Biochemist: The target is a helix-turn-helix domain protein from Actinomycetes, with this sequence: MPLGRWTPLTHPEIDKVVLDDVLQALADPTRRRIVRMLLEDGDRACGTFGLKVAPSTLSHHFRSLRKAGLIRQEDVGRQRMNTLRLDELEQRFPGLVNRILDAAAE

The starting minibinder is: LSKREKEALEEAKNMLLGLAAKFREEQKILKKLGFTREQGAKYFSKEIKNAAKEVAQITEEFRKSKKVREKAEDLMIMFLDEVEDILDGFD

Here is the predicted structure of the unmutated complex.
């Protein structure tokens, strides 16, 4: 097996994203904080969120958000960049992400 | 990043990719032996902890650099996601 890159990341097509998965992913305060930071501050690498949790906990959170369809991840060099799929989510679930984040206001 | 900082991070990445490749081969064997996902995770757990220590050791000279720490954390997160993909092979 050639070395030098990670396994390609997969993301659900937006038309396969279901409400229950989005709600389950956003039922966690750390995942809501990650989504809020992406919404307010823009795209950022996994290691830049400043969350005081173990890397295994962060990996799980990012994987959950990715598989639910909330974020898109891309490996760029030595960084994993995260993008909120807001335009796609707004098309499928208008207002949902913002309403959940506002209702859970910190 | 300096040339030396980039070299340390590349060494850490290559070590993690090598370990992931080793885990992929071992997962095939463990599956044939009837291991569950949980049993496979336990089998890999000590080496995962050692991998975290090795990343810290490889980047030790640059431990005060926020940029190096962030990139090293990214590498660990990428590796742990790769391990989850490997463990999915038990399902």

Structural biologist: All the structures and binding effects we discuss are predicted by computation, not measured in a laboratory.

Biochemist: The first round changes the binder from D to Q at position 88. What happens?

Structural biologist: The predicted effect is strongly negative. Binder D88 forms a salt bridge with target R63, and with glutamine the binder cannot be placed reliably. Glutamine is polar but neutral, which suggests that the charge matters. The starting design remains the parent sequence, the best so far and the basis for the next replacement.

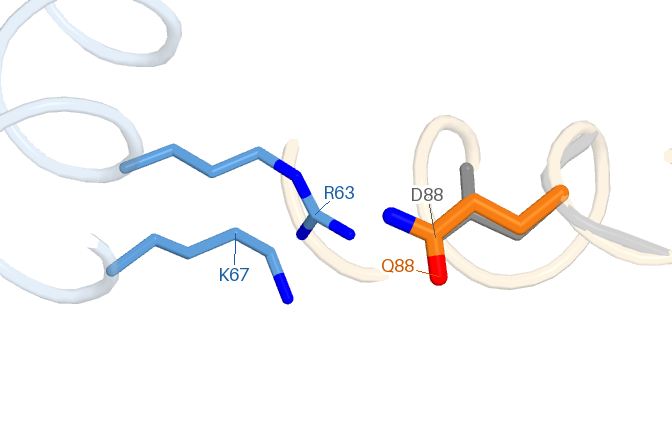
D to Q at position 88, laid onto the parent pose near target R63 and K67, with the old side chain gray, the new one orange and target residues blue. Here and below, any dashes link polar atoms that lie close in one sampled model; only those that persist from model to model count as bonds in the text.

Biochemist: What about E to K at position 73?

Structural biologist: That variant is a much poorer predicted binder. Binder E73 rests against target G47, whereas lysine only grazes target L51 and P55. Binder E70 also loses target G47 and T48, and binder K71 loses its hydrogen bond to target Q79. Reversing the charge may unsettle this part of the binder's third helix.

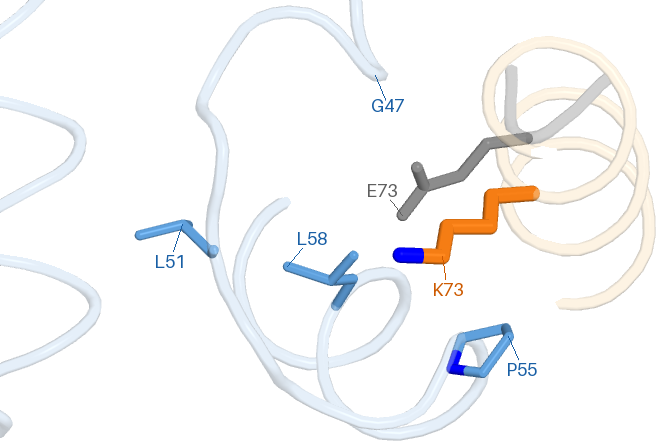
E to K at position 73, with target G47, L51, P55 and L58.

Biochemist: And D to K at position 88?

Structural biologist: It is far less likely to bind, by the model. The salt bridge to target R63 disappears, lysine finds no lasting partner, and the binder sits differently. Taken with the glutamine result, this points to a preference for an acid here.

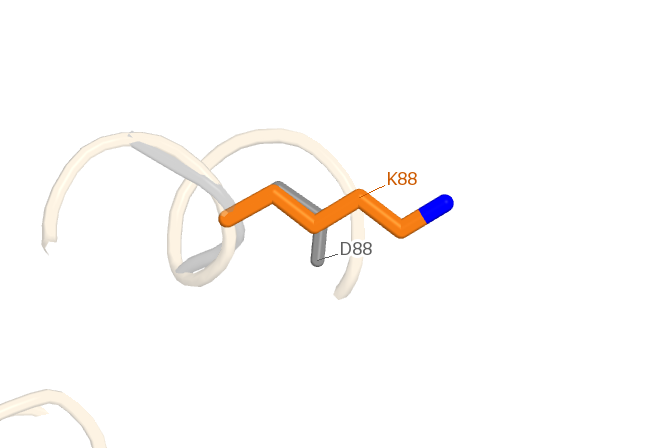
D to K at position 88, with the parent binder laid onto the variant's pose.

Biochemist: How does D to H at position 81 fare?

Structural biologist: It has a large negative predicted effect. Binder D81 forms salt bridges with target R63, R66 and R80, plus a backbone hydrogen bond with target S59. With histidine, no dependable arrangement emerges. A bulky, mostly neutral ring is probably a poor substitute for a small acid among arginines.

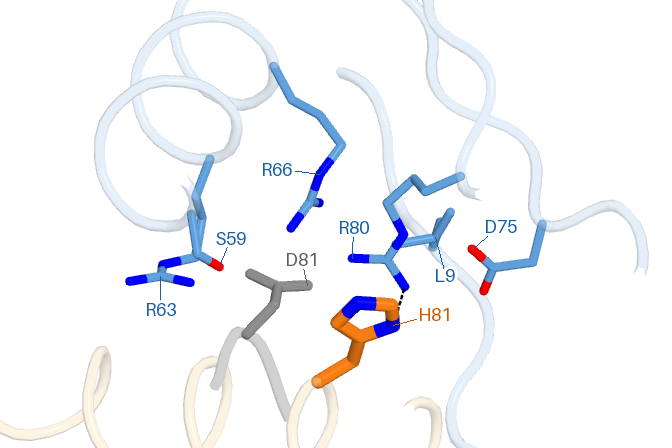
D to H at position 81, with target S59, R63, R66 and R80.

Biochemist: What does D to Q at position 81 give?

Structural biologist: A much poorer predicted binder, again with an uncertain placement. Glutamine is flexible and can form hydrogen bonds, but it cannot balance the charge of the target's arginines. The difficulty therefore seems to go beyond histidine's shape.

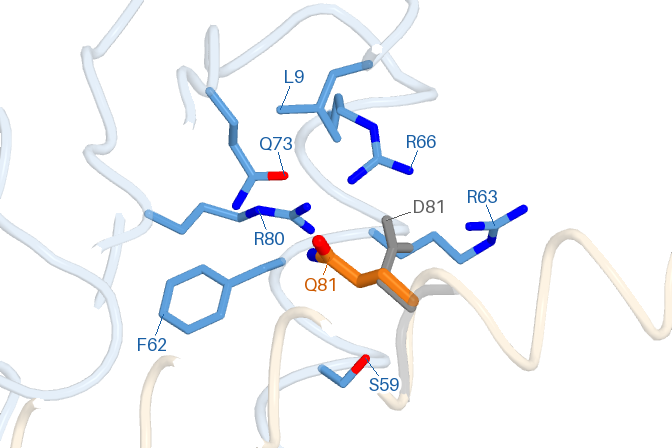
D to Q at position 81, laid onto the parent pose near target S59, R63, R66 and R80.

Biochemist: Next is E to V at position 82.

Structural biologist: By the model, binding becomes far less likely. Binder E82 lies against target W6 and T7 and hydrogen bonds to both the side chain and backbone of T7. Valine's side chain can make no such bonds, which may be why the variant has no well-defined position on the target.

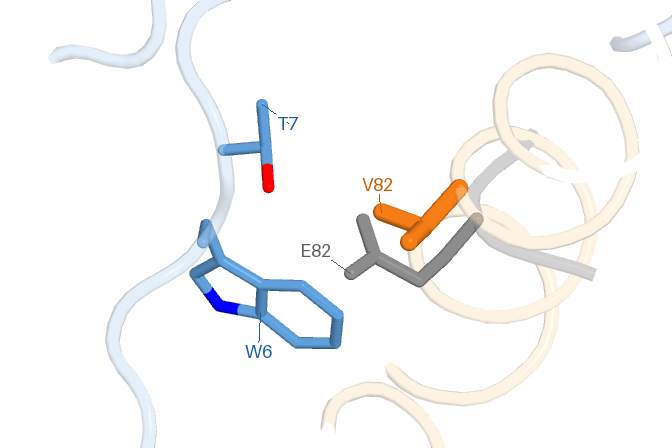
E to V at position 82, with target W6 and T7.

Biochemist: This round pairs E to Q at position 10 with L to I at position 80. What is the result?

Structural biologist: The predicted effect is about neutral, so the parent sequence stays. Binder Q10 hydrogen bonds to target R78 in place of a salt bridge. Binder L80 touches target P55 and S56, while isoleucine touches S56 and S59. Backbone hydrogen bonds appear between binder D74 and target R80 and between binder I77 and target S59, while D74 loses its bond to target C46. Both replacements may be mild, or they may offset each other.

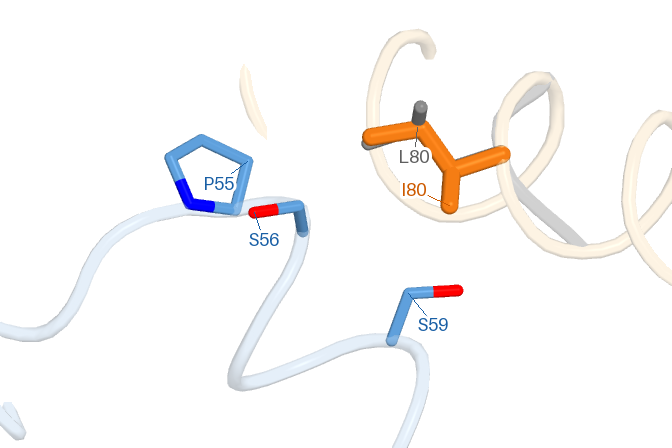
L to I at position 80, with target P55, S56 and S59.

Biochemist: And L to F at position 17 together with D to N at position 81?

Structural biologist: The pair makes a much poorer predicted binder, with no trustworthy placement. In the parent, binder L17 lies against target G4, R5 and W6, and binder D81 faces the arginine cluster. Asparagine keeps aspartate's size without its charge, so the result fits the other replacements at 81, although the phenylalanine could also contribute.

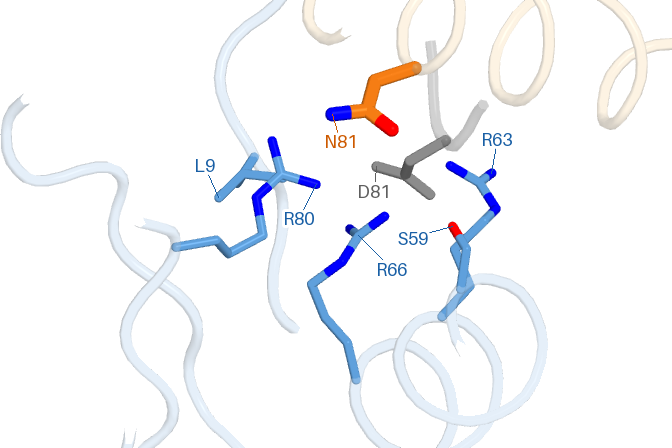
D to N at position 81, with target S59, R63, R66 and R80.

Biochemist: What happens with L to Y at position 75?

Structural biologist: The predicted effect is negative. Either side chain contacts target R78, but in the variant binder K71 loses target Q79 and binder E73 loses target G47. The larger ring may displace its neighbours without gaining a new partner.

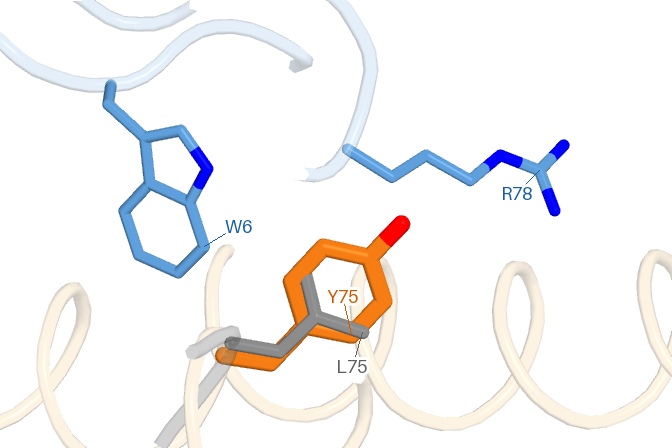
L to Y at position 75, with target W6 and R78.

Biochemist: And with L to Y at position 80?

Structural biologist: This is a better predicted binder, and it becomes the parent sequence. Binder Y80 keeps leucine's contacts with target P55 and S56 and extends to S59. Backbone hydrogen bonds also link binder D74 to target R80 and binder I77 to target S59. Those bonds appear in the neutral round with isoleucine too, so the ring's broader coverage of the target helix is the likelier explanation.

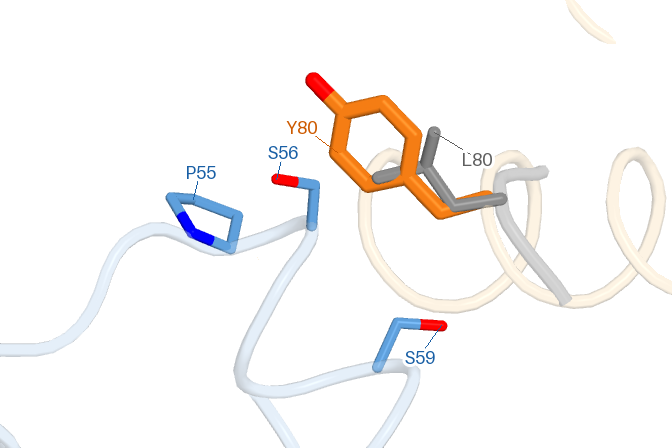
L to Y at position 80, with target P55, S56 and S59.

Biochemist: From that parent, what does Y to T at position 80 do?

Structural biologist: It makes the design less likely to bind, by the model. Threonine reaches target S56 and S59 but gives up P55, and a new contact between binder M76 and target P55 apparently does not compensate. That supports the idea of a side chain large enough to span the patch.

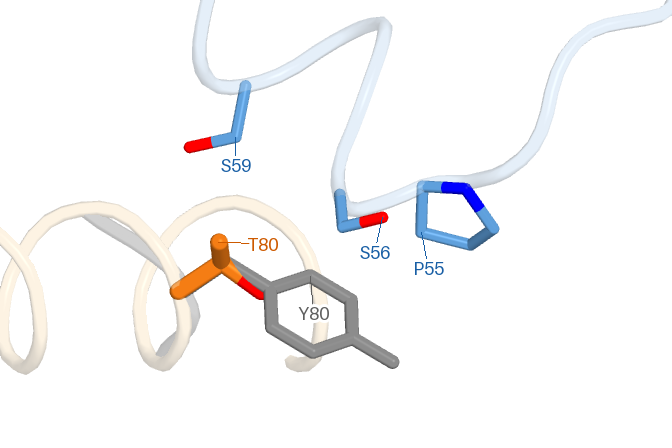
Y to T at position 80, with target P55, S56 and S59.

Biochemist: How about Y to F at position 80 with E to R at position 84?

Structural biologist: The predicted effect is strongly negative, and the geometry of the complex becomes uncertain. Binder E84 lies against target R63, so an arginine there would bring like charges together. That seems more disruptive than removing the hydroxyl from binder Y80, but this round cannot separate the two.

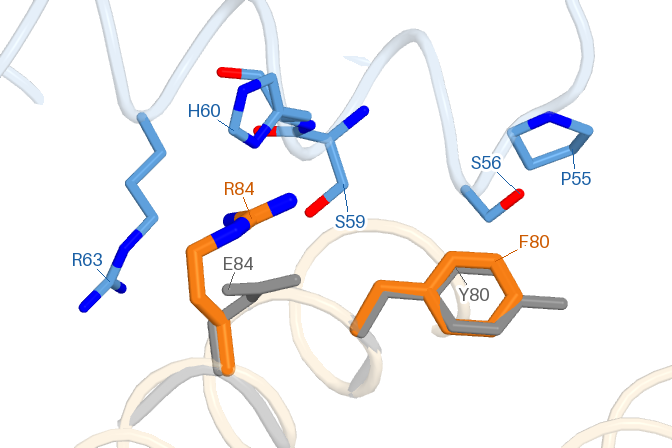
Y to F at position 80 and E to R at position 84, laid onto the parent pose near target P55, S56, S59, H60 and R63.

Biochemist: Next come R to F at position 24 and D to Y at position 74.

Structural biologist: Together they give a far poorer predicted binder. Binder R24 only brushes target R5 and T7, while phenylalanine meets target M1. Binder D74 hydrogen bonds to the backbone of target G47 and R80, whereas tyrosine bonds to target D75 and lies along target R78, Q79 and R80. Binder E70 loses target G47 and T48, and binder L9 loses target R78. Tyrosine may be too large to sit beside the target's G47 loop, though either replacement could be responsible.

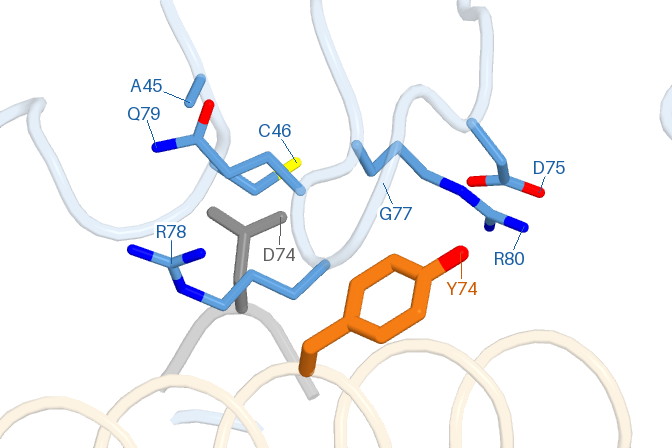
D to Y at position 74, with target C46, D75, R78, Q79 and R80.

Biochemist: What about M to L at position 78?

Structural biologist: Its predicted effect is negative. Binder M78 fits against target W6, D75, Q79 and R80, and leucine keeps only W6 and R80. Both are hydrophobic, so methionine's reach and flexibility probably make the difference.

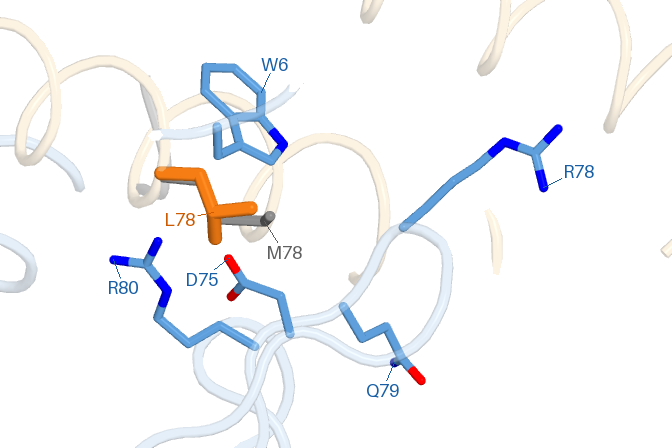
M to L at position 78, with target W6, D75, Q79 and R80.

Biochemist: And E to W at position 82 with D to P at position 85?

Structural biologist: That design is much less likely to bind, by the model. Neither new residue holds a contact, so the hydrogen bonds from binder E82 to target T7 and the salt bridge from binder D85 to target R63 are gone. The binder shifts, with its L17 leaving target G4 and R5 and its M78 leaving target W6. Lost polar contacts, tryptophan's bulk and proline's tendency to break helices could all contribute.

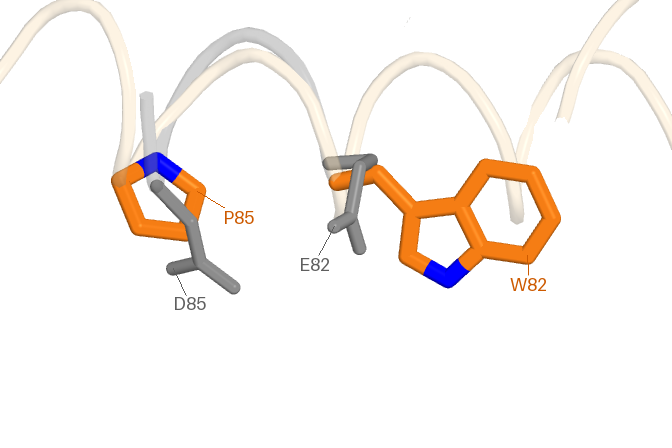
E to W at position 82 and D to P at position 85, with the parent binder laid onto the variant's pose.

Biochemist: What comes of E to D at position 10 with D to T at position 74?

Structural biologist: The predicted effect is positive, and both replacements join Y80 in the parent sequence. Binder D10 keeps the salt bridge to target R78. Binder T74 keeps the hydrogen bond to the backbone of target G47 but drops aspartate's other contacts. Elsewhere, binder K13 and L16 gain target W6 and binder K71 gains target R78, while binder L9 loses R78 and binder E70 loses target T48. The binder's first helix may settle more closely against W6, but neither replacement can take the credit alone.

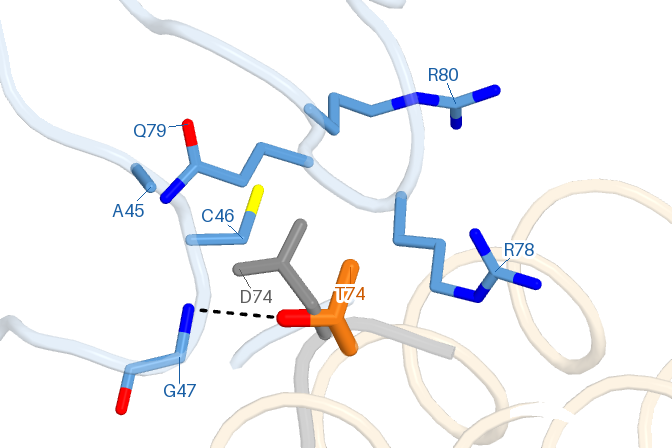
D to T at position 74, with target C46, G47, Q79 and R80.

Biochemist: How does K to L at position 13 compare?

Structural biologist: It is a poorer predicted binder. Both side chains touch target W6. Binder L16 loses W6, binder K71 loses target R78, and binder E84 loses a hydrogen bond to target H60, while binder E70 and T74 pick up target T48 and Q79, respectively. These scattered changes offer no clear explanation.

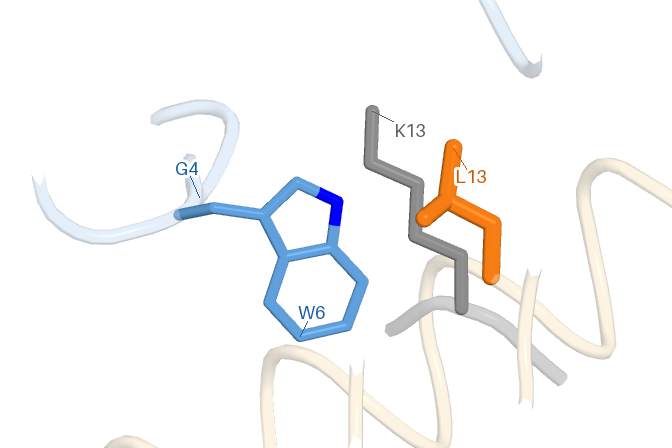
K to L at position 13, with target G4 and W6.

Biochemist: Then M to L at position 15 and D to T at position 85?

Structural biologist: The variant is about as likely to bind, by the model, and is not carried forward. Binder position 15 has no persistent target contact with either residue. Binder T85 hydrogen bonds to target R63 in place of the salt bridge, so a neutral polar group may suffice there. Binder E70 gains target T48, while binder K13 and L16 lose target W6 and binder R24 loses a hydrogen bond to target T7, with little net effect.

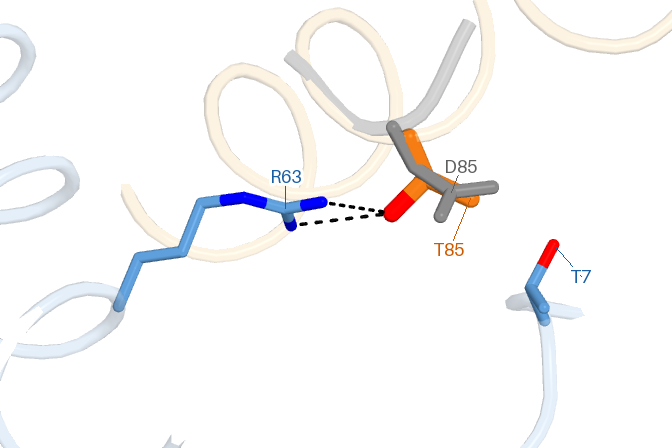
D to T at position 85, with target T7 and R63.

Biochemist: What about L to Y at position 1 with M to W at position 78?

Structural biologist: The predicted effect is strongly negative. Binder Y1 rests on target R78, which leucine hardly reaches. Binder W78 keeps methionine's contacts with target W6 and R80 and adds target R78 and Q79, and binder K71 gains a hydrogen bond to the backbone of R78. However, binder K6 loses target R78, and binder K13 and L16 lose target W6. Added bulk at either position may push the first helix away.

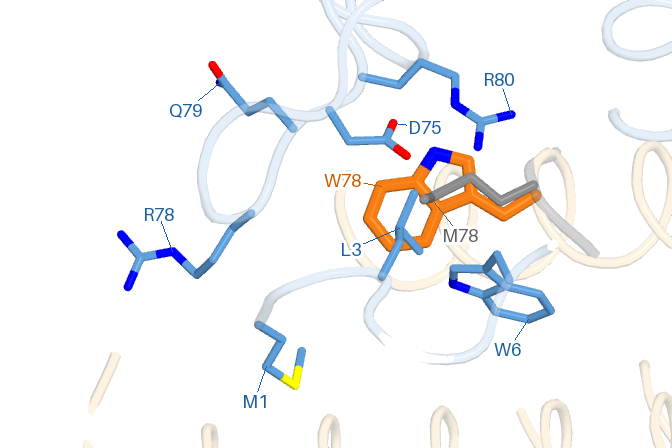
M to W at position 78, with target W6, R78, Q79 and R80.

Biochemist: Which design ranks highest overall?

Structural biologist: The one carrying E to D at position 10, D to T at position 74 and L to Y at position 80. It is a far better predicted binder than the start, and its interface is modelled with confidence.

Its sequence is: LSKREKEALDEAKNMLLGLAAKFREEQKILKKLGFTREQGAKYFSKEIKNAAKEVAQITEEFRKSKKVREKAETLMIMFYDEVEDILDGFD

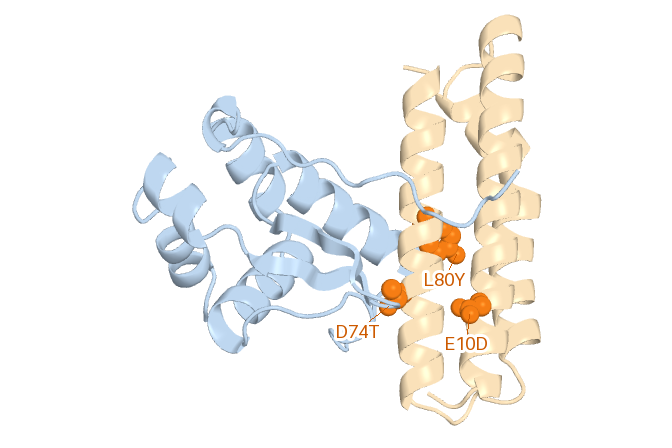
The whole final complex, with the target pale blue, the binder pale orange and the side chains that differ from the start as orange spheres.

Biochemist: So what does this target want from a binder?

Structural biologist: The predictions favor an acidic face on the binder's third helix, set against the target's arginines. Binder D81 pairs with target R63, R66 and R80, and binder E84 and D88 also engage R63, while position 85 seems to tolerate threonine. They also favor hydrogen bonding to the target's loops, from binder E82 to target T7 and from a small polar residue such as binder T74 to the backbone of target G47.

For packing, they favor tyrosine at binder position 80, spanning target P55, S56 and S59, and flexible methionine at 78 against target W6 and R80. Binder I77 nestles among target C46, P55, L58 and F62, although no round tests it. From the first helix, binder D10 pairs with target R78, and binder K13, L16 and L17 gather around target W6, with lysine preferred over leucine at 13.

The predictions argue against removing the binder's acids at 81, 82 or 88, placing a positive charge at 73, 88 or probably 84, and shrinking the residue at 80. They also disfavor tyrosine at 75. Large rings at 74 or 78 and proline at 85 look risky too, though that evidence comes only from paired replacements.